Shaping a minibinder for an archaeal GTP-binding protein

Our target is a GTP-binding protein from Archaea.

Target sequence: MQIPTVKISLVGNGRVGKSSIRSMLEGTPAPNGATIGVDVGKFSDEDLKAAIFDLGGQARFQSLWNDFMKGSKLVMLVTDSSREDVERAKKIADNLQRMKGAKIIAIANKQDEANKLNATQVEKILGMKTYPMVATESTRRNAMISIIKENLTD

Starting minibinder: QLRFFARKFRNGAIEVAAISDSGRAVAKVPPNSKLSDDEVIDRFKRLIAKEVPDNVTVTYEILRIDGIRYVIGTLTEREDQ

Modelled complex:
Amino acid sequence: MQIPTVKISLVGNGRVGKSSIRSMLEGTPAPNGATIGVDVGKFSDEDLKAAIFDLGGQARFQSLWNDFMKGSKLVMLVTDSSREDVERAKKIADNLQRMKGAKIIAIANKQDEANKLNATQVEKILGMKTYPMVATESTRRNAMISIIKENLTD
Amino acid sequence: QLRFFARKFRNGAIEVAAISDSGRAVAKVPPNSKLSDDEVIDRFKRLIAKEVPDNVTVTYEILRIDGIRYVIGTLTEREDQ
Repeated sequence: MQIPTVKISLVGNGRVGKSSIRSMLEGTPAPNGATIGVDVGKFSDEDLKAAIFDLGGQARFQSLWNDFMKGSKLVMLVTDSSREDVERAKKIADNLQRMKGAKIIAIANKQDEANKLNATQVEKILGMKTYPMVATESTRRNAMISIIKENLTD
Repeated sequence: QLRFFARKFRNGAIEVAAISDSGRAVAKVPPNSKLSDDEVIDRFKRLIAKEVPDNVTVTYEILRIDGIRYVIGTLTEREDQ
């Protein structure tokens, strides 16, 4: 029995922890530095098979997002939860909400650090369902998978 | 030394490709392509050939999602080779 692979895209500005989320899901070490360009990870469990497209956050690569995001069932906008980054991410959020055929959520990452907005505050600013995360803590992997599964069923 | 590029193509075999600085090359195959997996890999290999230094080996695999093919190349740099 073959479970179809679901496409999930991670978007966001640089250094917000997108690659840490991908590494958490894959069970691989996080890469050094920010992802430049596009990277792809895979993970599966008993009822989910997913490909994680980690889209580079630097401005020169944002033109690729539409080409590589197309066909995603879920798009996760990752922010480092600083007010500065959340305000910058609002522009990304507005563009994502015009997409069709994908569920769009936000991940308020780095909730273990000081001077961060909580998930409720981030949700209010971005206008989309937002979940808290600490992508560097491997114990949060099951929570991340649960967030993904919750948003793939609707 | 590894080089990064990103390029869109409209040649019927590869729609868009990028090489990341994390050692990954990713290409999206047009959904209407009739090329076999081996032919697509060969086309991608030829397209990135001048961007891949002699001391780098690329291992290719095909990922299929909803009938869309992606070519994933893993770039491995070898010392003194």

The structures and binding effects that follow are model predictions, and experiments might show something different.

We begin with K8R/A18L/R24E/Y70E. The binder's Lys8 and Arg24 form salt bridges with target Asp67 and Asp39, its Ala18 grazes Leu64, and its Tyr70 hydrogen-bonds to Lys7 and rests on Phe53. Computed binding drops sharply, leaving no reliable pose, so the starting design remains the parent. Putting glutamate beside Asp39 and losing the tyrosine ring are plausible causes, but we cannot separate the substitutions.

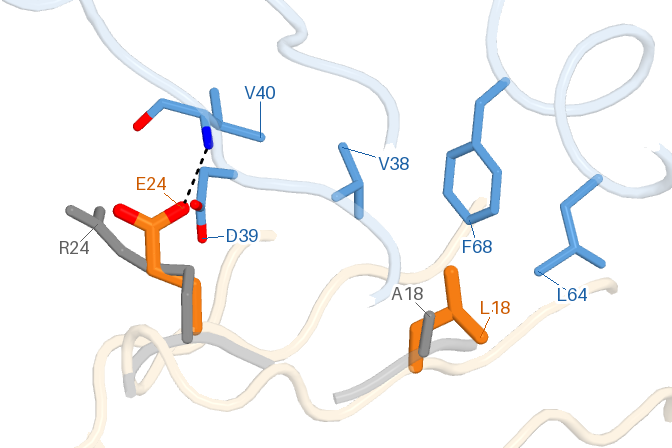
R24E and A18L near target Val38, Asp39, Val40, Leu64 and Phe68, with old side chains gray, new ones orange and target residues blue. In every panel, a dashed line is a polar contact in that particular model; the description keeps to bonds found in a majority of the models.

Next, A18Y enlarges that same alanine at the edge of target Leu64. This is predicted to be neutral, and the parent stays. The tyrosine only brushes target Ile36, so there seems to be room for bulk but little for the ring to grip.

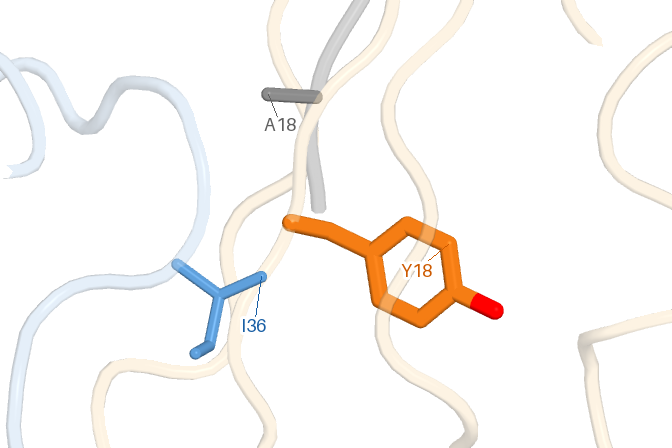
A18Y near target Ile36, with the old binder laid onto the new pose.

D21N changes a binder loop aspartate that lies against target Ile36. Computed binding goes up, and this becomes the parent. Asn21 hydrogen-bonds to the target backbone at Ala34 and Ile36 and packs against Thr35 and Ile36. The likely reason is that an amide can donate hydrogen bonds to backbone carbonyls, which a charged aspartate cannot.

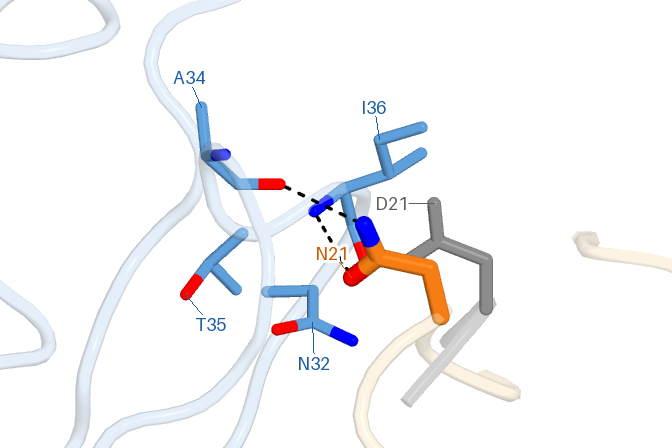
D21N beside target Asn32, Ala34, Thr35 and Ile36.

S20L replaces a serine on the binder's second strand that sits against target Val38. The substitution is computed to be unfavorable, and we drop it. Leucine finds no lasting partner, while binder Ala6 and Ala18 lose their packing on the target. The larger side chain probably disturbs how these strands settle.

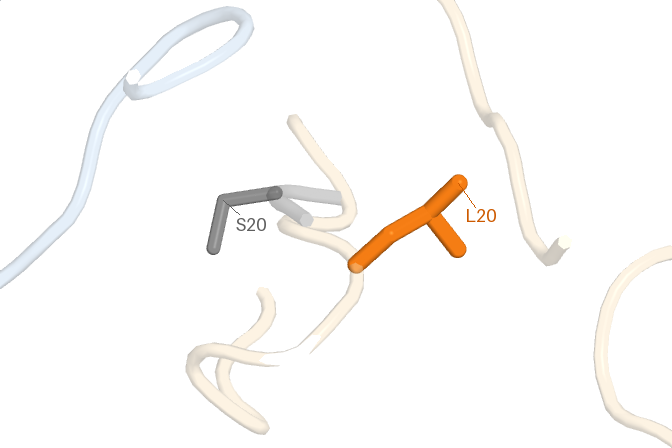
S20L, with the old binder laid onto the new pose and no target residue close enough to draw.

Now take F4I/I19L/E61D/I72Y. Binder Phe4 contacts target Ile36, Gly37 and Phe61, and Ile19 skims Ile36; binder Glu61 pairs with Lys42, and Ile72 leans on Val40. The set is predicted to be deleterious and is left behind. Ile4 keeps only Ile36, and the shorter Asp61 gives up the salt bridge, while Leu19 and Tyr72 keep the old partners. The lost bridge may matter, though this step cannot isolate it.

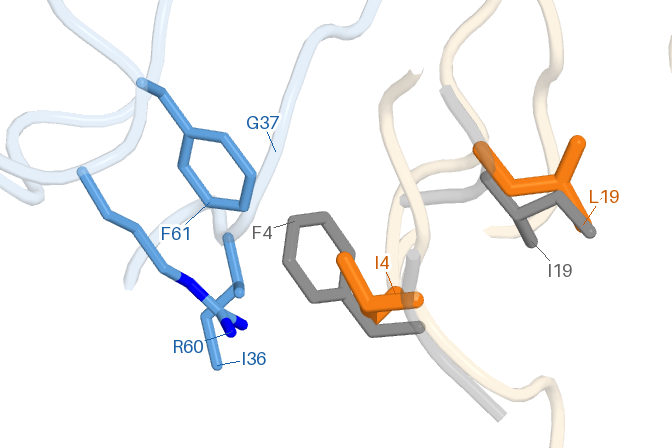
F4I and I19L with target Ile36, Gly37, Arg60 and Phe61.

V16I adds a carbon to a second-strand valine that touches Asp67 and Phe68 on a target helix. Computed binding holds steady, so we keep valine. Isoleucine also reaches target Leu64, but that extra contact apparently adds little.

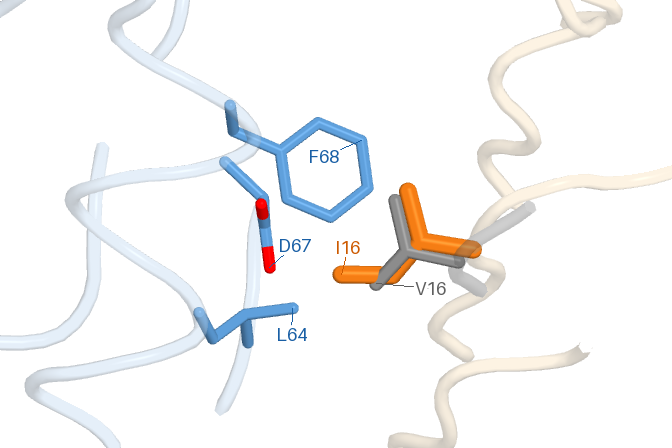
V16I facing target Leu64, Asp67 and Phe68.

In A6S/V16M/E61F/Y70K, binder Ala6 starts on target Phe61, Val16 on Asp67 and Phe68, Glu61 paired with Lys42, and Tyr70 against Lys7 and Phe53. The combination is computed to be strongly unfavorable and is discarded. With no trustworthy pose, we can only reason from chemistry: it removes a salt bridge and puts a positive charge near the target's Lys7, and either could hurt.

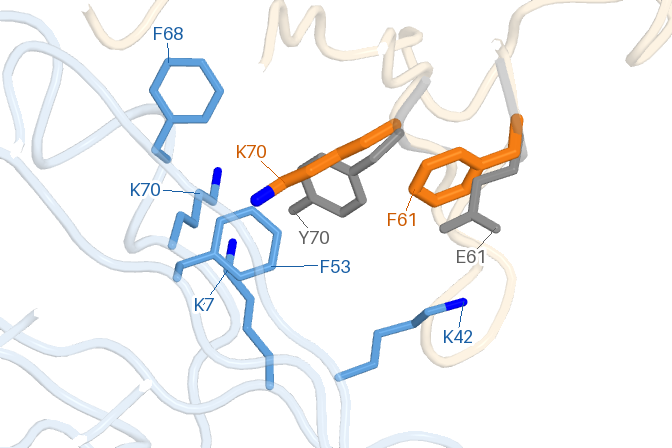
E61F and Y70K near target Lys7, Lys42, Phe53, Phe68 and Lys70, with the variant laid onto the earlier design's pose.

V26E acts on the binder's third strand, where valine nestles against target Val40 and Phe68. Computed binding goes down steeply, and the parent stands. No dependable complex emerges from this single substitution. Most likely, burying a carboxylate among hydrophobic side chains strips away its water and offers nothing in return.

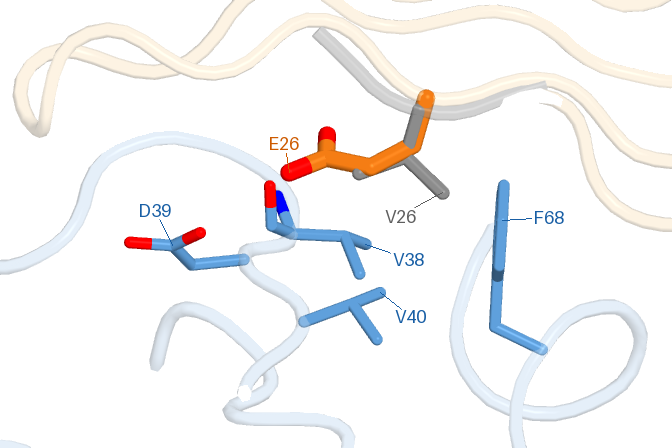
V26E among target Val38, Asp39, Val40 and Phe68.

Further along that strand, K28I replaces a lysine that hydrogen-bonds to the backbone of target Asp67. This one is predicted to be beneficial, and we carry it forward. Ile28 packs against target Phe68. Covering that ring with a branched side chain well suited to strands is probably worth more than a hydrogen bond from a flexible lysine.

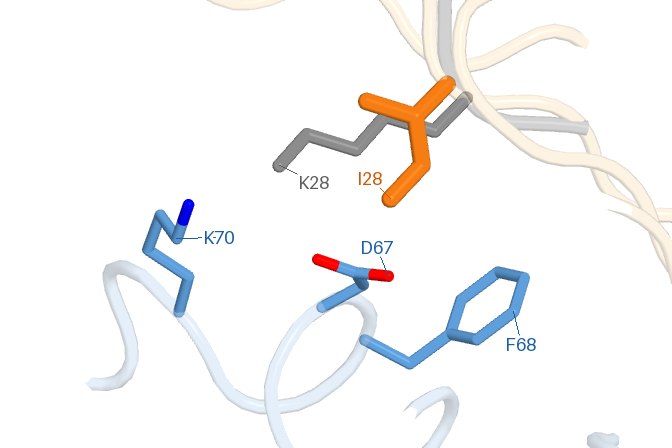
K28I beside target Asp67, Phe68 and Lys70.

Then comes K8R by itself, on the binder's first strand, where lysine lies along target Leu64 and pairs with Asp67. Computed binding is essentially unchanged, and lysine stays. Arginine preserves the salt bridge but lets go of Leu64, suggesting that either positive side chain can serve.

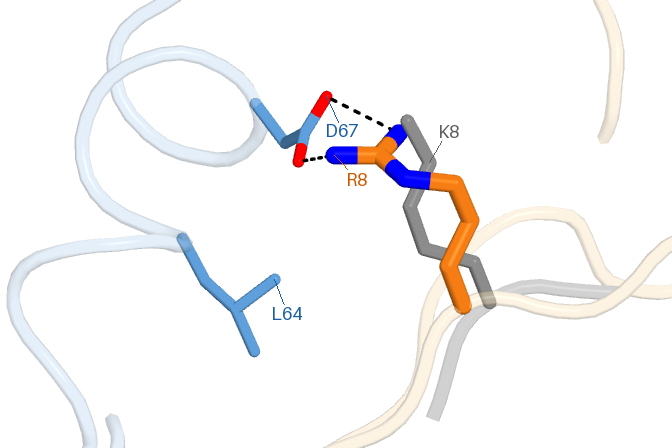
K8R with target Leu64 and Asp67.

S22H alters a binder loop serine that touches target Asp39 and hydrogen-bonds to it. The predicted effect is neutral, so it is not adopted. Histidine packs against target Pro31 and Thr35 and hydrogen-bonds to Thr35, Asp39 and the backbone of Asn32 and Gly33. These contacts don't explain the outcome; a richer network is no guarantee of a predicted gain.

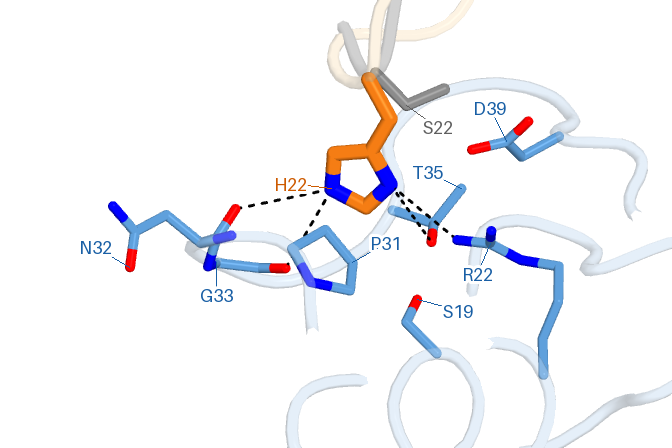
S22H amid target Ser19, Arg22, Pro31, Asn32, Gly33, Thr35 and Asp39.

Consider F4H/K8N/L63E/D66E. Binder Phe4 sits on target Ile36, Gly37 and Phe61, and Lys8 on Leu64 and Asp67. Binder Leu63 lightly meets Thr5, Val40, Lys42 and Ala51, while Asp66 pairs with Lys73. Computed binding goes down, and we return to the parent. His4 retains only Ile36, Asn8 makes a hydrogen bond in place of the Asp67 salt bridge, and Glu66 hardly reaches Lys73. Glu63 gains a bridge to Lys42, which perhaps cannot repay the combined losses.

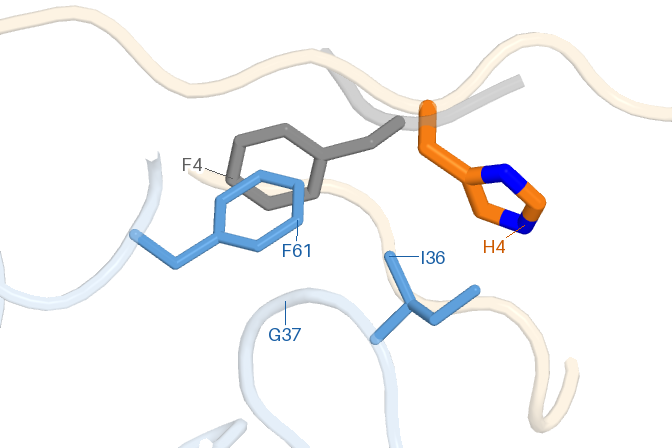
F4H near target Ile36, Gly37 and Phe61.

F4Y adds a hydroxyl to that same binder ring on target Ile36, Gly37 and Phe61. It is predicted to make no real difference, and phenylalanine remains. Tyrosine keeps Ile36 and Phe61 and adds packing and a hydrogen bond with target Arg60. Such a bond may simply replace one with water.

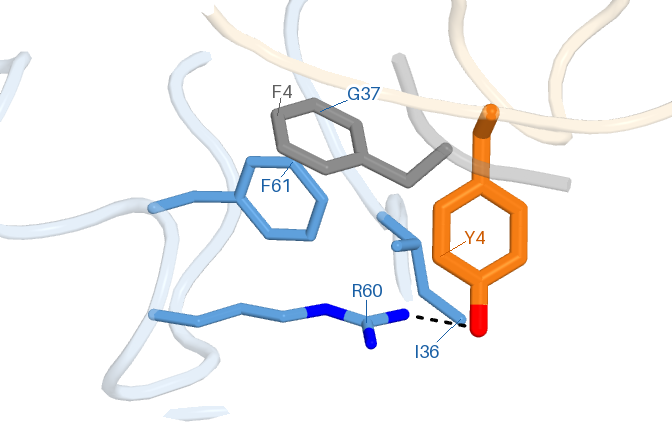
F4Y with target Ile36, Gly37, Arg60 and Phe61.

A18S returns to the binder's second strand, where the alanine now touches target Phe68. The substitution is computed to be favorable, giving us a new parent. Ser18 packs against Val38 and Phe68 and hydrogen-bonds to the Val38 backbone. A small hydroxyl seems well placed to satisfy the target's strand, something the much longer tyrosine did not do. Meanwhile, binder Phe4 slips off Gly37 and Phe61, so those contacts look dispensable.

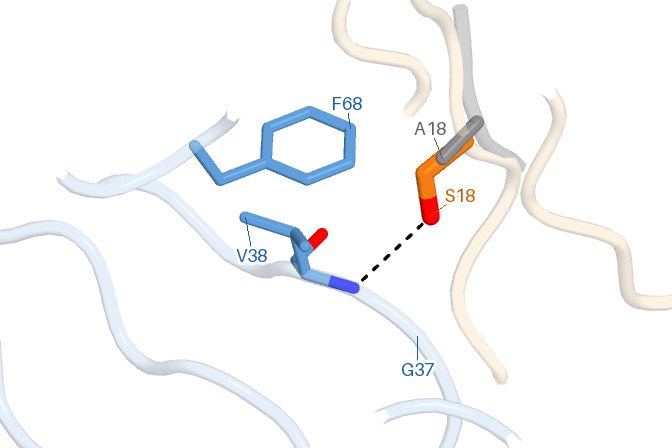
A18S beside target Gly37, Val38 and Phe68.

With F4P/K8R/V16L/I72L, we start from binder Phe4 on target Ile36, Lys8 on Leu64 and Asp67, Val16 on Asp67 and Phe68, and Ile72 on Val40. Computed binding goes up, and the whole set enters the parent. Those partners are all retained, and Leu72 also reaches target Lys42. Elsewhere, binder Ser20 gains a hydrogen bond to Asp39, and binder Glu15 moves away from the like-charged Asp67. A subtly better fit is plausible, but no one substitution can take credit, and K8R alone was neutral in an earlier parent.

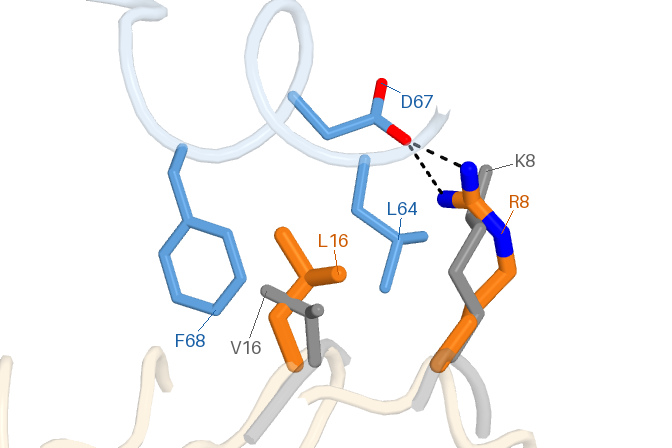
K8R and V16L facing target Leu64, Asp67 and Phe68.

V56T changes a valine on the binder's fourth strand that has no persistent contact with the target. Computed binding stays level, and we keep the parent. Threonine makes no lasting contact either, as we might expect of a similarly shaped residue away from the interface.

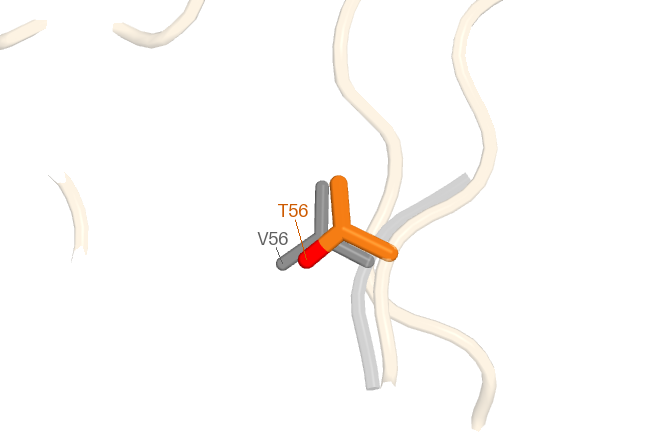
V56T, with no target residue close enough to draw.

The best design overall therefore carries F4P/K8R/V16L/A18S/D21N/K28I/I72L. Its predicted binding is far better than that of the starting design, and its interface is modelled with confidence.

Final sequence: QLRPFARRFRNGAIELASISNSGRAVAIVPPNSKLSDDEVIDRFKRLIAKEVPDNVTVTYEILRIDGIRYVLGTLTEREDQ

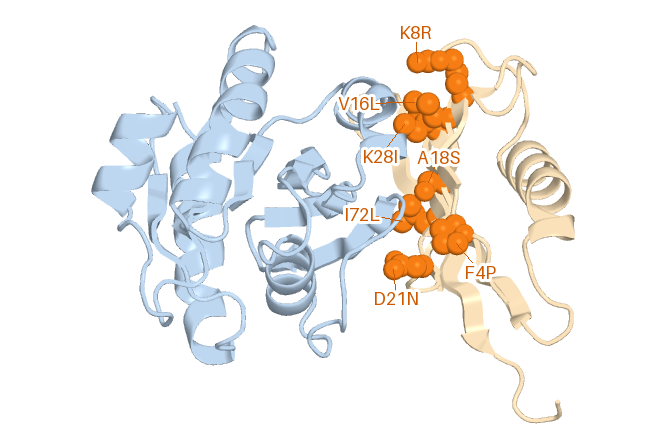
The whole final complex, with the target pale blue, the binder pale orange and side chains that differ from the start as orange spheres.

So what does this target want? The predictions favor hydrophobic side chains over its Val38, Val40 and Phe68, supplied by binder Leu16, Val26, Ile28 and Leu72. Along the target's stretch from Ala34 to Asp39, they favor compact polar groups: Asn21 and Ser18 bond to its backbone, while Ser20 and Ser22 bond to Asp39. The clearest single-substitution support is for Asn21, Ser18, Ile28 and keeping Val26.

Around that center, the favored design matches charges, with binder Arg8 at target Asp67, Arg24 at Glu26 and beside Asp39, Glu61 at Lys42, and Asp66 at Lys73. It also keeps binder Tyr70 against Lys7 and Phe53. Support for these is less direct, because they were removed only alongside other substitutions.

The predictions argue against a carboxylate at binder position 26 or a bulky leucine at 20, and suggest caution in shortening or reversing the charged partners. Extra reach, as with Tyr4 or His22, brings no computed gain on its own. What they reward is hydrophobic cover on the hydrophobic patch and well-placed hydrogen bonds to the target's backbone.